The target is the nucleotidyl transferase AbiEii toxin of a type IV toxin-antitoxin system from Actinomycetes, or possibly one domain of it.

Target: MIERLYEVFATPRPGVVDFCDHCVDAANVTPFTTVPLRHLTSDQVGKFWLKSGTIGDEMFVRYLLPRVMELIALGELEADFFWLRLVAEAYEQGDPREQAAVREYFLATPVALAGLVREGPKAGPLTEWCRTPETLAVLERAALNQPDPSGALSDAHAELEAHLSSK

Starting binder: RSRISEDNREFLRALVRKKEEYFRGEARSHDDLFRMLFDELRFLARRLKIDDVTDDDIRRLVDRVL

In silico complex, binder last:
């Protein structure tokens, strides 16, 4: 499921991660250079979220991306507007292999797809792709075939269905 | 001068609201809180290539939340 993302977005672990030492506790950055990517916890990745404007560079974001998406698939990180914006930017900047890997991820991860429909960017190529009959069918199947205690799948399905009907 | 798109405005507004809760616990004063939020948004806008927002736009967004 996730191995394609790790292959396609493969980036060496940084030896140094720049940060604003006024705004950022160095202990919150240390795991990014010392813990293997696949072992970073949602709490450790969450330290990036809190100070995301001041930690690392564009290669660092690309480096983190497969792990962020994996943690979302595992239900350990929320598919919220912030992470989805980063994914959408990577998709837009990506080559065809990168773009295909991102699409495959969302088709295989209905919770993340639901987040993208509801909380993702309102425009751009990933947004356009995720508002189609194909993605609607994925959300419908997921809402019928797996627990949805928060209603996230059902709500995203209803929202997307309404969007497609108004076109 | 620049008119920020509604999508980028809503994204930055949501970001300020969510980060304000965290930064308030770390900030030593109202001015410190403002500076922390301003710096975070300014750098993040550059990272995400949001180029239709000015420093004044960011100040206004932070002011409205604080």
């Amino acid at each position: 499921m996730i191995e394609r993302l790790y292959e396609v977005f493969a980036t060496p672990r940084p030896g140094v991660v720049d940060f604003c030492d006024h705004c950022v506790d160095a202990a919150n950055v240390t795991p990014f250079t010392t813990v293997p990517l696949r072992h970073l916890t949602s709490d450790q990745v969450g330290k990036f979220w809190l100070k995301s404007g001041t930690i690392g560079d564009e290669m660092f974001v690309r480096y983190l991306l497969p792990r962020v998406m994996e943690l979302i698939a595992l239900g350990e990180l929320e598919a919220d507007f912030f992470w989805l914006r980063l994914v959408a930017e990577a998709y837009e900047q990506g080559d065809p292999r990168e773009q295909a890997a991102v699409r495959e991820y969302f088709l295989a991860t209905p919770v993340a797809l639901a987040g993208l429909v509801r909380e993702g960017p309102k425009a751009g190529p990933l947004t356009e792709w995720c508002r189609t009959p194909e993605t609607l069918a994925v959300l419908e199947r997921a809402a019928l075939n797996q627990p949805d205690p928060s209603g996230a799948l059902s709500d995203a399905h209803a929202e997307l269905e309404a969007h497609l009907s108004s076109k | 001068r620049s008119r920020i798109s509604e999508d980028n405005r809503e994204f930055l507004r949501a970001l300020v609201r969510k980060k304000e809760e965290y930064f308030r616990g770390e900030a030593r004063s109202h001015d410190d809180l403002f500076r922390m939020l301003f710096d975070e948004l300014r750098f993040l806008a550059r990272r995400l290539k949001i180029d239709d927002v000015t420093d004044d736009d960011i100040r206004r967004l932070v002011d409205r939340v604080l």

All structures and binding outcomes here are model predictions, not experimental findings.

## Round 1: D7N, Y22V, L44V

The binder's D7 rests against target K122 and hydrogen-bonds to its backbone. Y22, also in helix 1, touches target L50, while L44 in helix 2 meets target S52 and G53. According to the prediction, these swaps make the binder better at holding the target, and the variant becomes the baseline.

N7 keeps the hydrogen bond, V22 reaches target W49 as well as L50, and V44 only grazes its old partners. Smaller side chains may let the helices settle more comfortably, though binder K18 loses a salt bridge to target D80.

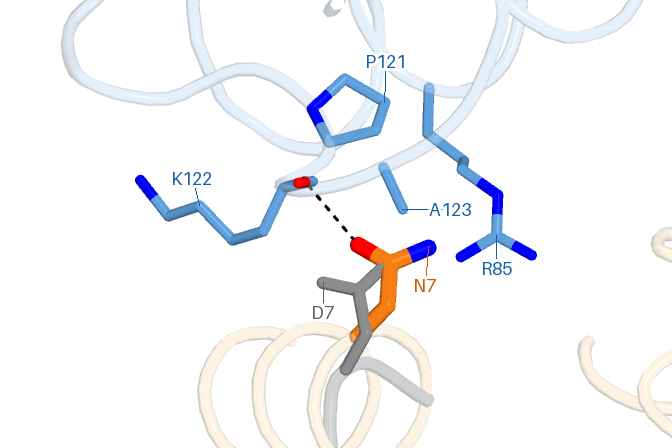
D7N near target R85 and P121–A123, with the old side chain gray, the new one orange and target residues blue. Here and below, any dashes link polar atoms that lie close in one sampled model; the text goes by what most predictions agree on, which may be fewer bonds.

## Round 2: F23D, E40R, F43Q

These binder residues line one target loop: F23 touches K51, E40 touches K51 and hydrogen-bonds to S52 and G53, and F43 covers G53 and T54. From what the model says, the swaps likely diminish binding greatly.

The variant cannot be placed reliably. Removing two aromatic rings and putting a positive charge near target K51 could each contribute.

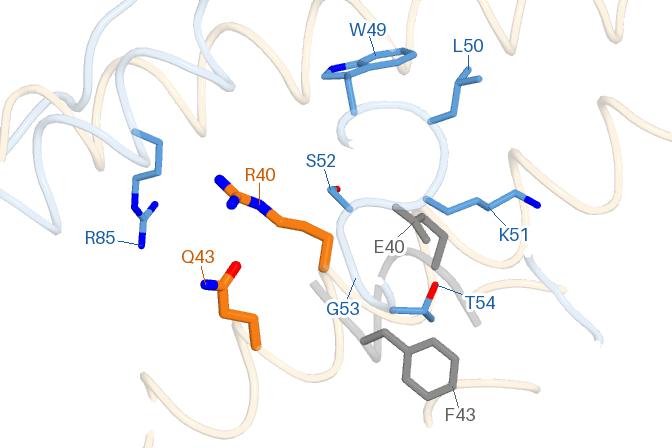
E40R and F43Q laid onto the baseline's pose, near target W49–T54.

## Round 3: N7D, L15F

Binder N7 bonds to the backbone of target K122, and L15 lies against target F81. If these swaps are made, binding is likely to be poorer.

D7 keeps the bond and touches target P121 and K122. F15 spreads across target W49, F81 and F82, while binder V22 loses W49. The larger ring may disturb the fit; additional contacts do not guarantee an improvement.

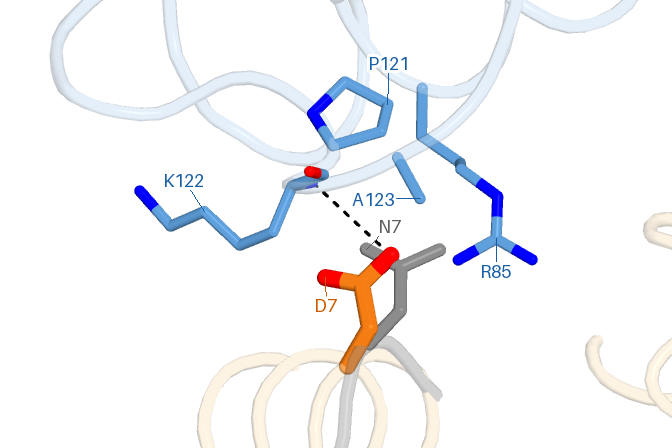
N7D beside target P121, K122 and A123.

## Round 4: A14Q, K49H

Binder A14 touches target F81, and K49, in a binder loop, forms a salt bridge with target E58. The prediction has this pair holding the target better, so both swaps join the baseline.

Q14 stays on F81, and H49 hydrogen-bonds to E58. Glutamine may cover more of the aromatic ring than alanine can, but the two swaps cannot be separated.

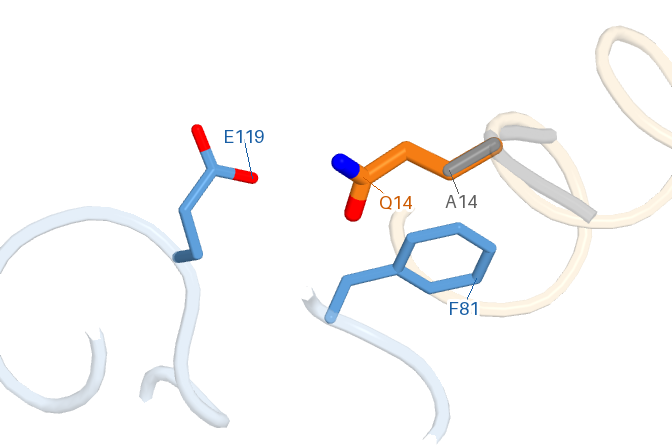
A14Q with target F81 and E119.

## Round 5: D39H, E40D, D63R

Binder E40 leans on target K51 and hydrogen-bonds to S52. D39 beside it and D63 in helix 3 have no lasting partner. The model indicates that these swaps likely weaken binding sharply.

None of the new residues engages the target consistently, and binder N7 loses contact with target A123. Aspartate, one carbon shorter than glutamate, seems unable to reach the loop in this variant.

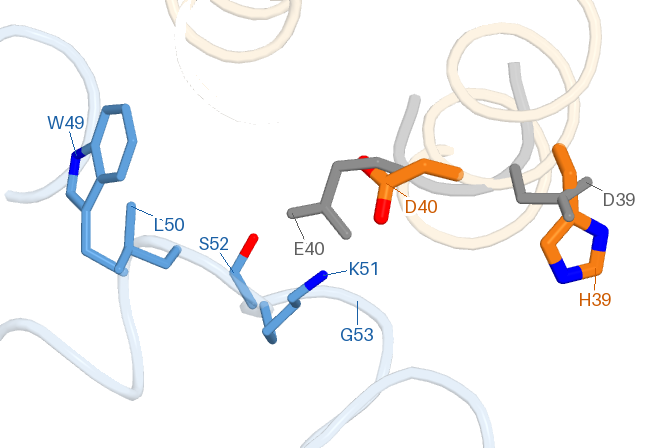
E40D and D39H near target W49–G53.

## Round 6: Q14Y, K18I, H49K

Binder Q14 touches target F81, K18 lies across target W49 and F81, and H49 bonds to target E58. With these swaps, binding is likely to be much poorer.

No dependable complex emerges. Lysine was tolerated at binder position 49 earlier, so crowding by tyrosine and isoleucine around F81 is a plausible, untested explanation.

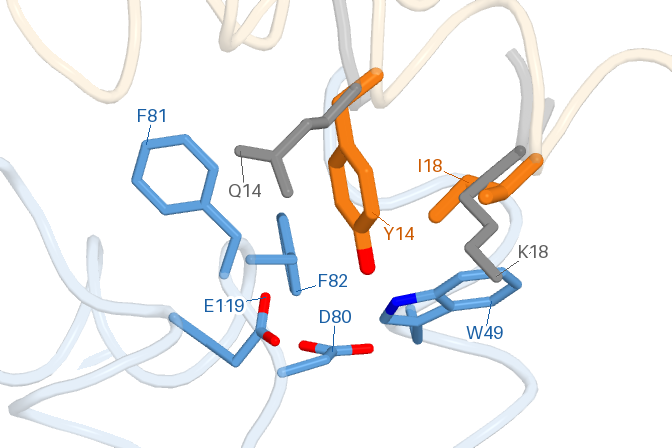
K18I and Q14Y near target W49, D80, F81 and F82.

## Round 7: D39H, E40D

This pair revisits the binder's unengaged D39 and its E40, the partner of target K51 and S52, leaving D63 alone. According to the prediction, it makes the binder worse at holding the target.

H39 finds no partner, and D40 trades glutamate's contacts for a bond to the backbone of target G53, perhaps a looser grip. The decline is milder than in round 5, suggesting that D63R adds harm without touching the target.

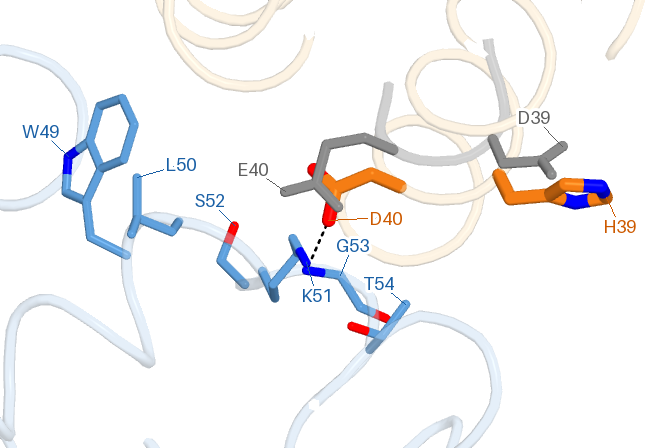
E40D and D39H beside target W49–T54.

## Round 8: K19L, E40D, R60E

Binder K19 lies against target W49 and hydrogen-bonds to the backbone of W49 and L50. E40 holds target K51 and S52, while R60 in helix 3 makes no regular contact. From what the model says, these swaps likely diminish binding severely.

L19 touches target S52, but its side chain cannot form hydrogen bonds. D40 merely brushes the target, E60 stays unengaged, and binder R47 loses its bond to S52. Several polar anchors disappear together, which probably loosens the loop.

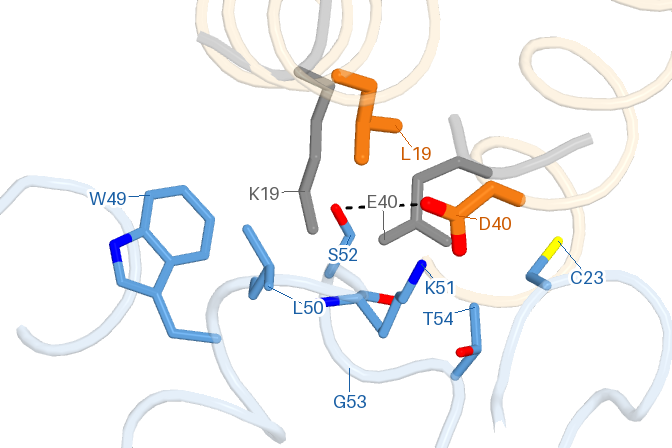
E40D and K19L near target C23 and W49–T54.

## Round 9: L15S, E26P, E40D

Binder L15 nestles against target W49 and F81, E26 skims target K51, and E40 holds K51 and S52. If these swaps are made, binding is likely to be far poorer.

The model finds no convincing placement. Serine offers the aromatic patch little hydrophobic surface, and proline may distort helix 1.

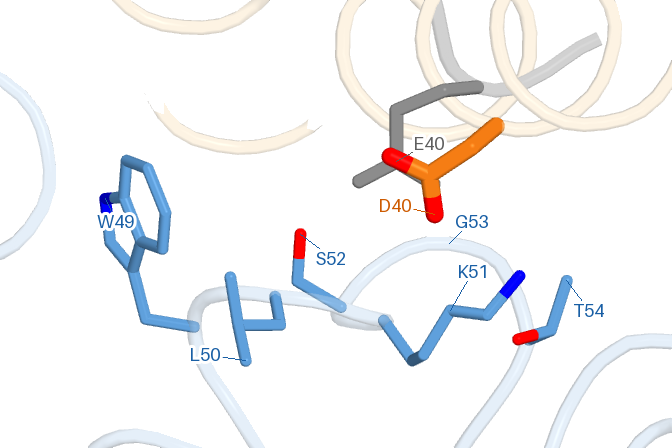
E40D with target W49–T54.

## Round 10: N8Q, E40Q, R47T

Binder N8 hydrogen-bonds to target R85, and E40 to target S52. R47 touches target V61 and bonds to the backbone of S52, I55, G56 and D57. The swaps are predicted to leave the binder much worse at holding the target.

The binding position becomes uncertain. Threonine lacks arginine's reach and its many hydrogen-bond donors, making R47T a natural suspect, although it is not tested alone.

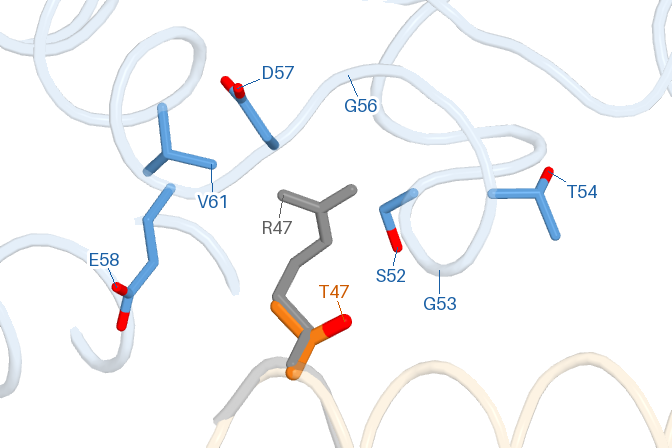
R47T laid onto the baseline's pose, near target S52–T54, G56–E58 and V61.

## Round 11: K18V, D39H, F43G

Binder K18 spans target W49 and F81, D39 has no stable partner, and F43 covers target G53 and T54. By the model's account, these swaps likely enhance binding, and all three enter the baseline.

V18 keeps both aromatic partners, while H39 and G43 make only glancing contact. Binder L15 gains target F82, and K19 gains target L50 and a bond to S52, though N7 loses its bond to target K122. Removing bulk may let the helices seat more closely.

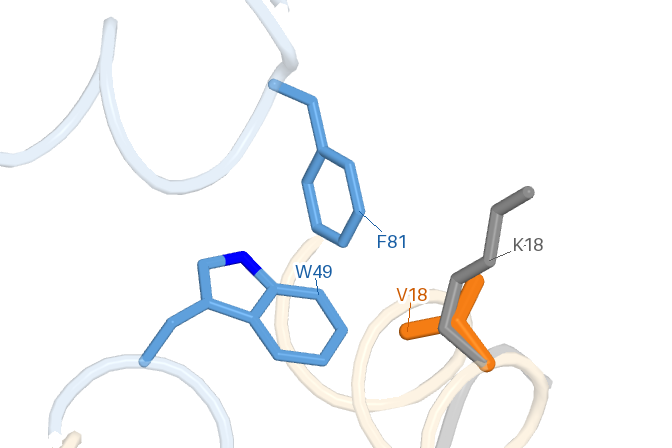
K18V against target W49 and F81.

## Round 12: N8V, D32P

Binder N8 hydrogen-bonds to target R85, and D32 in helix 2 to target H22. With this pair, binding is likely to be much poorer.

V8 scarcely reaches R85, and P32 has no persistent contact. Binder L15 and L48 also lose target F82 and L86, respectively. Neither new side chain can hydrogen-bond, so the pair probably removes useful anchors.

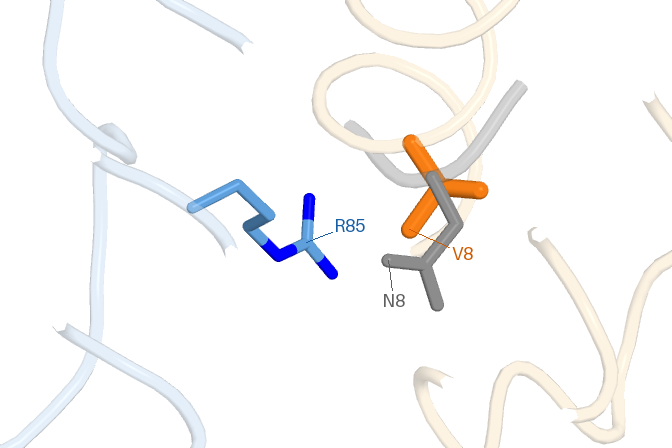
N8V beside target R85.

## Round 13: F23M, R35V, E40Q

Binder F23 covers target L50 and K51, R35 bonds to target H22, and E40 holds target K51, S52 and G53. According to the prediction, these swaps worsen the binder's hold.

M23 retains only K51, and V35 lets go of H22. Q40 still bonds to the loop, now including target T54. Reduced hydrophobic cover, the missing H22 bond or the lost negative charge near K51 could be responsible.

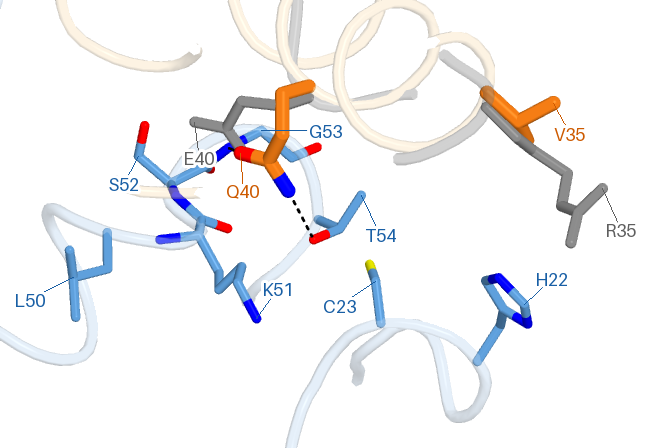
E40Q and R35V near target H22, C23 and L50–T54.

## Round 14: V18K, K19L, R35S

Binder V18 touches target W49 and F81, K19 bonds to target W49, L50 and S52, and R35 bonds to target H22. From what the model says, the swaps likely diminish binding.

K18 keeps valine's partners. L19 touches W49 and L50 without hydrogen bonds, and S35 no longer holds H22. As in round 8, hydrophobic contact appears to be a poor substitute for K19's bonds, though other swaps cloud both comparisons.

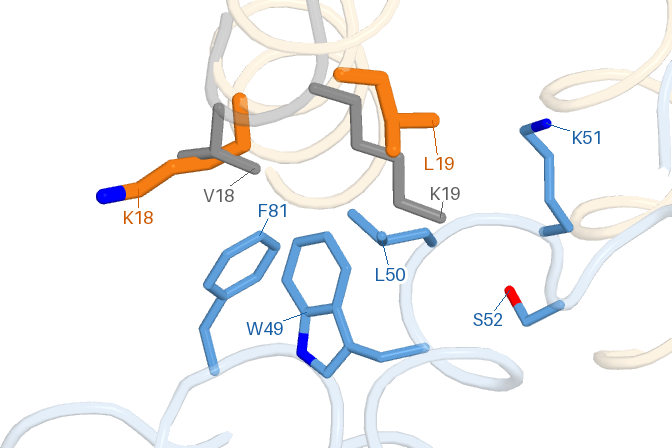
K19L and V18K near target W49–S52 and F81.

## Round 15: G25K, E40D

Binder G25 in helix 1 has no consistent partner, while E40 touches target K51 and S52 and bonds to S52 and G53. If these swaps are made, binding is likely to be comparable, and the baseline stays.

K25 remains unengaged. D40 keeps K51 and the backbone bonds to S52 and G53. Unlike in earlier rounds, aspartate reaches well enough, perhaps because the bulky binder F43 is gone.

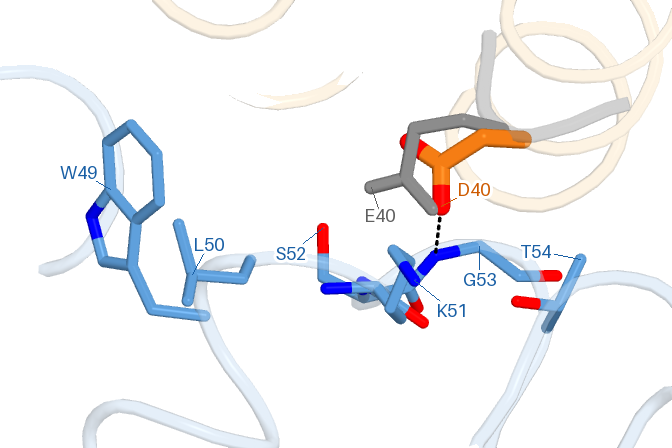
E40D alongside target W49–T54.

## Round 16: E40Q, G43R, V44T

Binder E40 grips target K51–G53, G43 lightly meets G53, and V44 touches target F82. The prediction has these swaps making the binder far worse at holding the target.

No trustworthy arrangement is found. Arginine may crowd the loop, and threonine brings a hydroxyl to a hydrophobic contact.

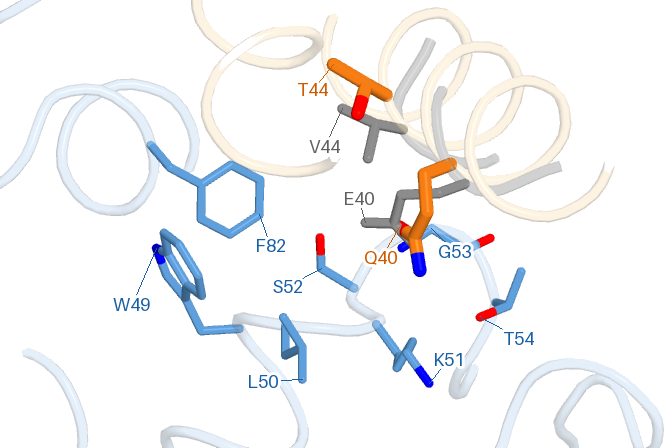
E40Q and V44T laid onto the baseline's pose, near target W49–T54 and F82.

## What the target wants

The best design comes from round 11 and carries D7N, A14Q, K18V, Y22V, D39H, F43G, L44V and K49H. It is predicted to bind far better than the start, with a confidently modelled interface.

Final binder: RSRISENNREFLRQLVRVKEEVFRGEARSHDDLFRMLFHELRGVARRLHIDDVTDDDIRRLVDRVL

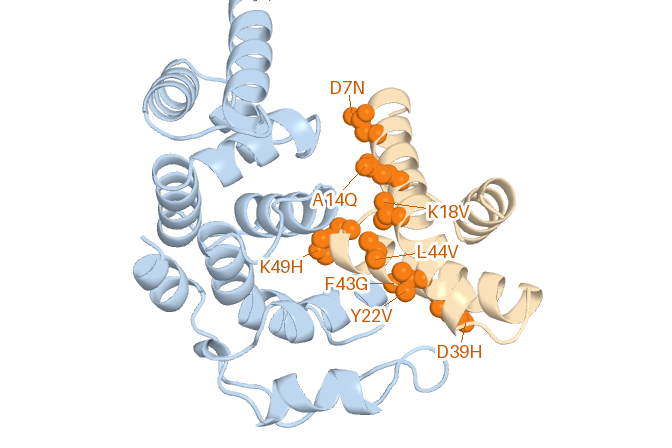
The final complex, with the target pale blue, the binder pale orange and side chains that differ from the start as orange spheres.

The predictions favor hydrophobic cover for target W49, L50, F81 and F82, supplied by binder F11, L15, V18, V22, F23 and V44, with Q14 alongside. Moderate size seems to suit positions 15, 18, 22 and 44. Binder M36 covers target C23, and L48 meets target R85, L86 and E89.

They also favor hydrogen-bonding partners for the target's backbone between W49 and D57: lysine at binder position 19, arginine at 47 and an acid at 40, where glutamate is more dependable than aspartate. Glycine at 43 may give this loop room. Binder N8 bonds to target R85, D32 and R35 bond to target H22, and E26 forms a salt bridge with target K51.

Since every round combines swaps, the cautions are inferences. The predictions argue against stripping these polar anchors, adding bulk near target F81, placing arginine at binder position 40 or 43, and introducing proline into the helices.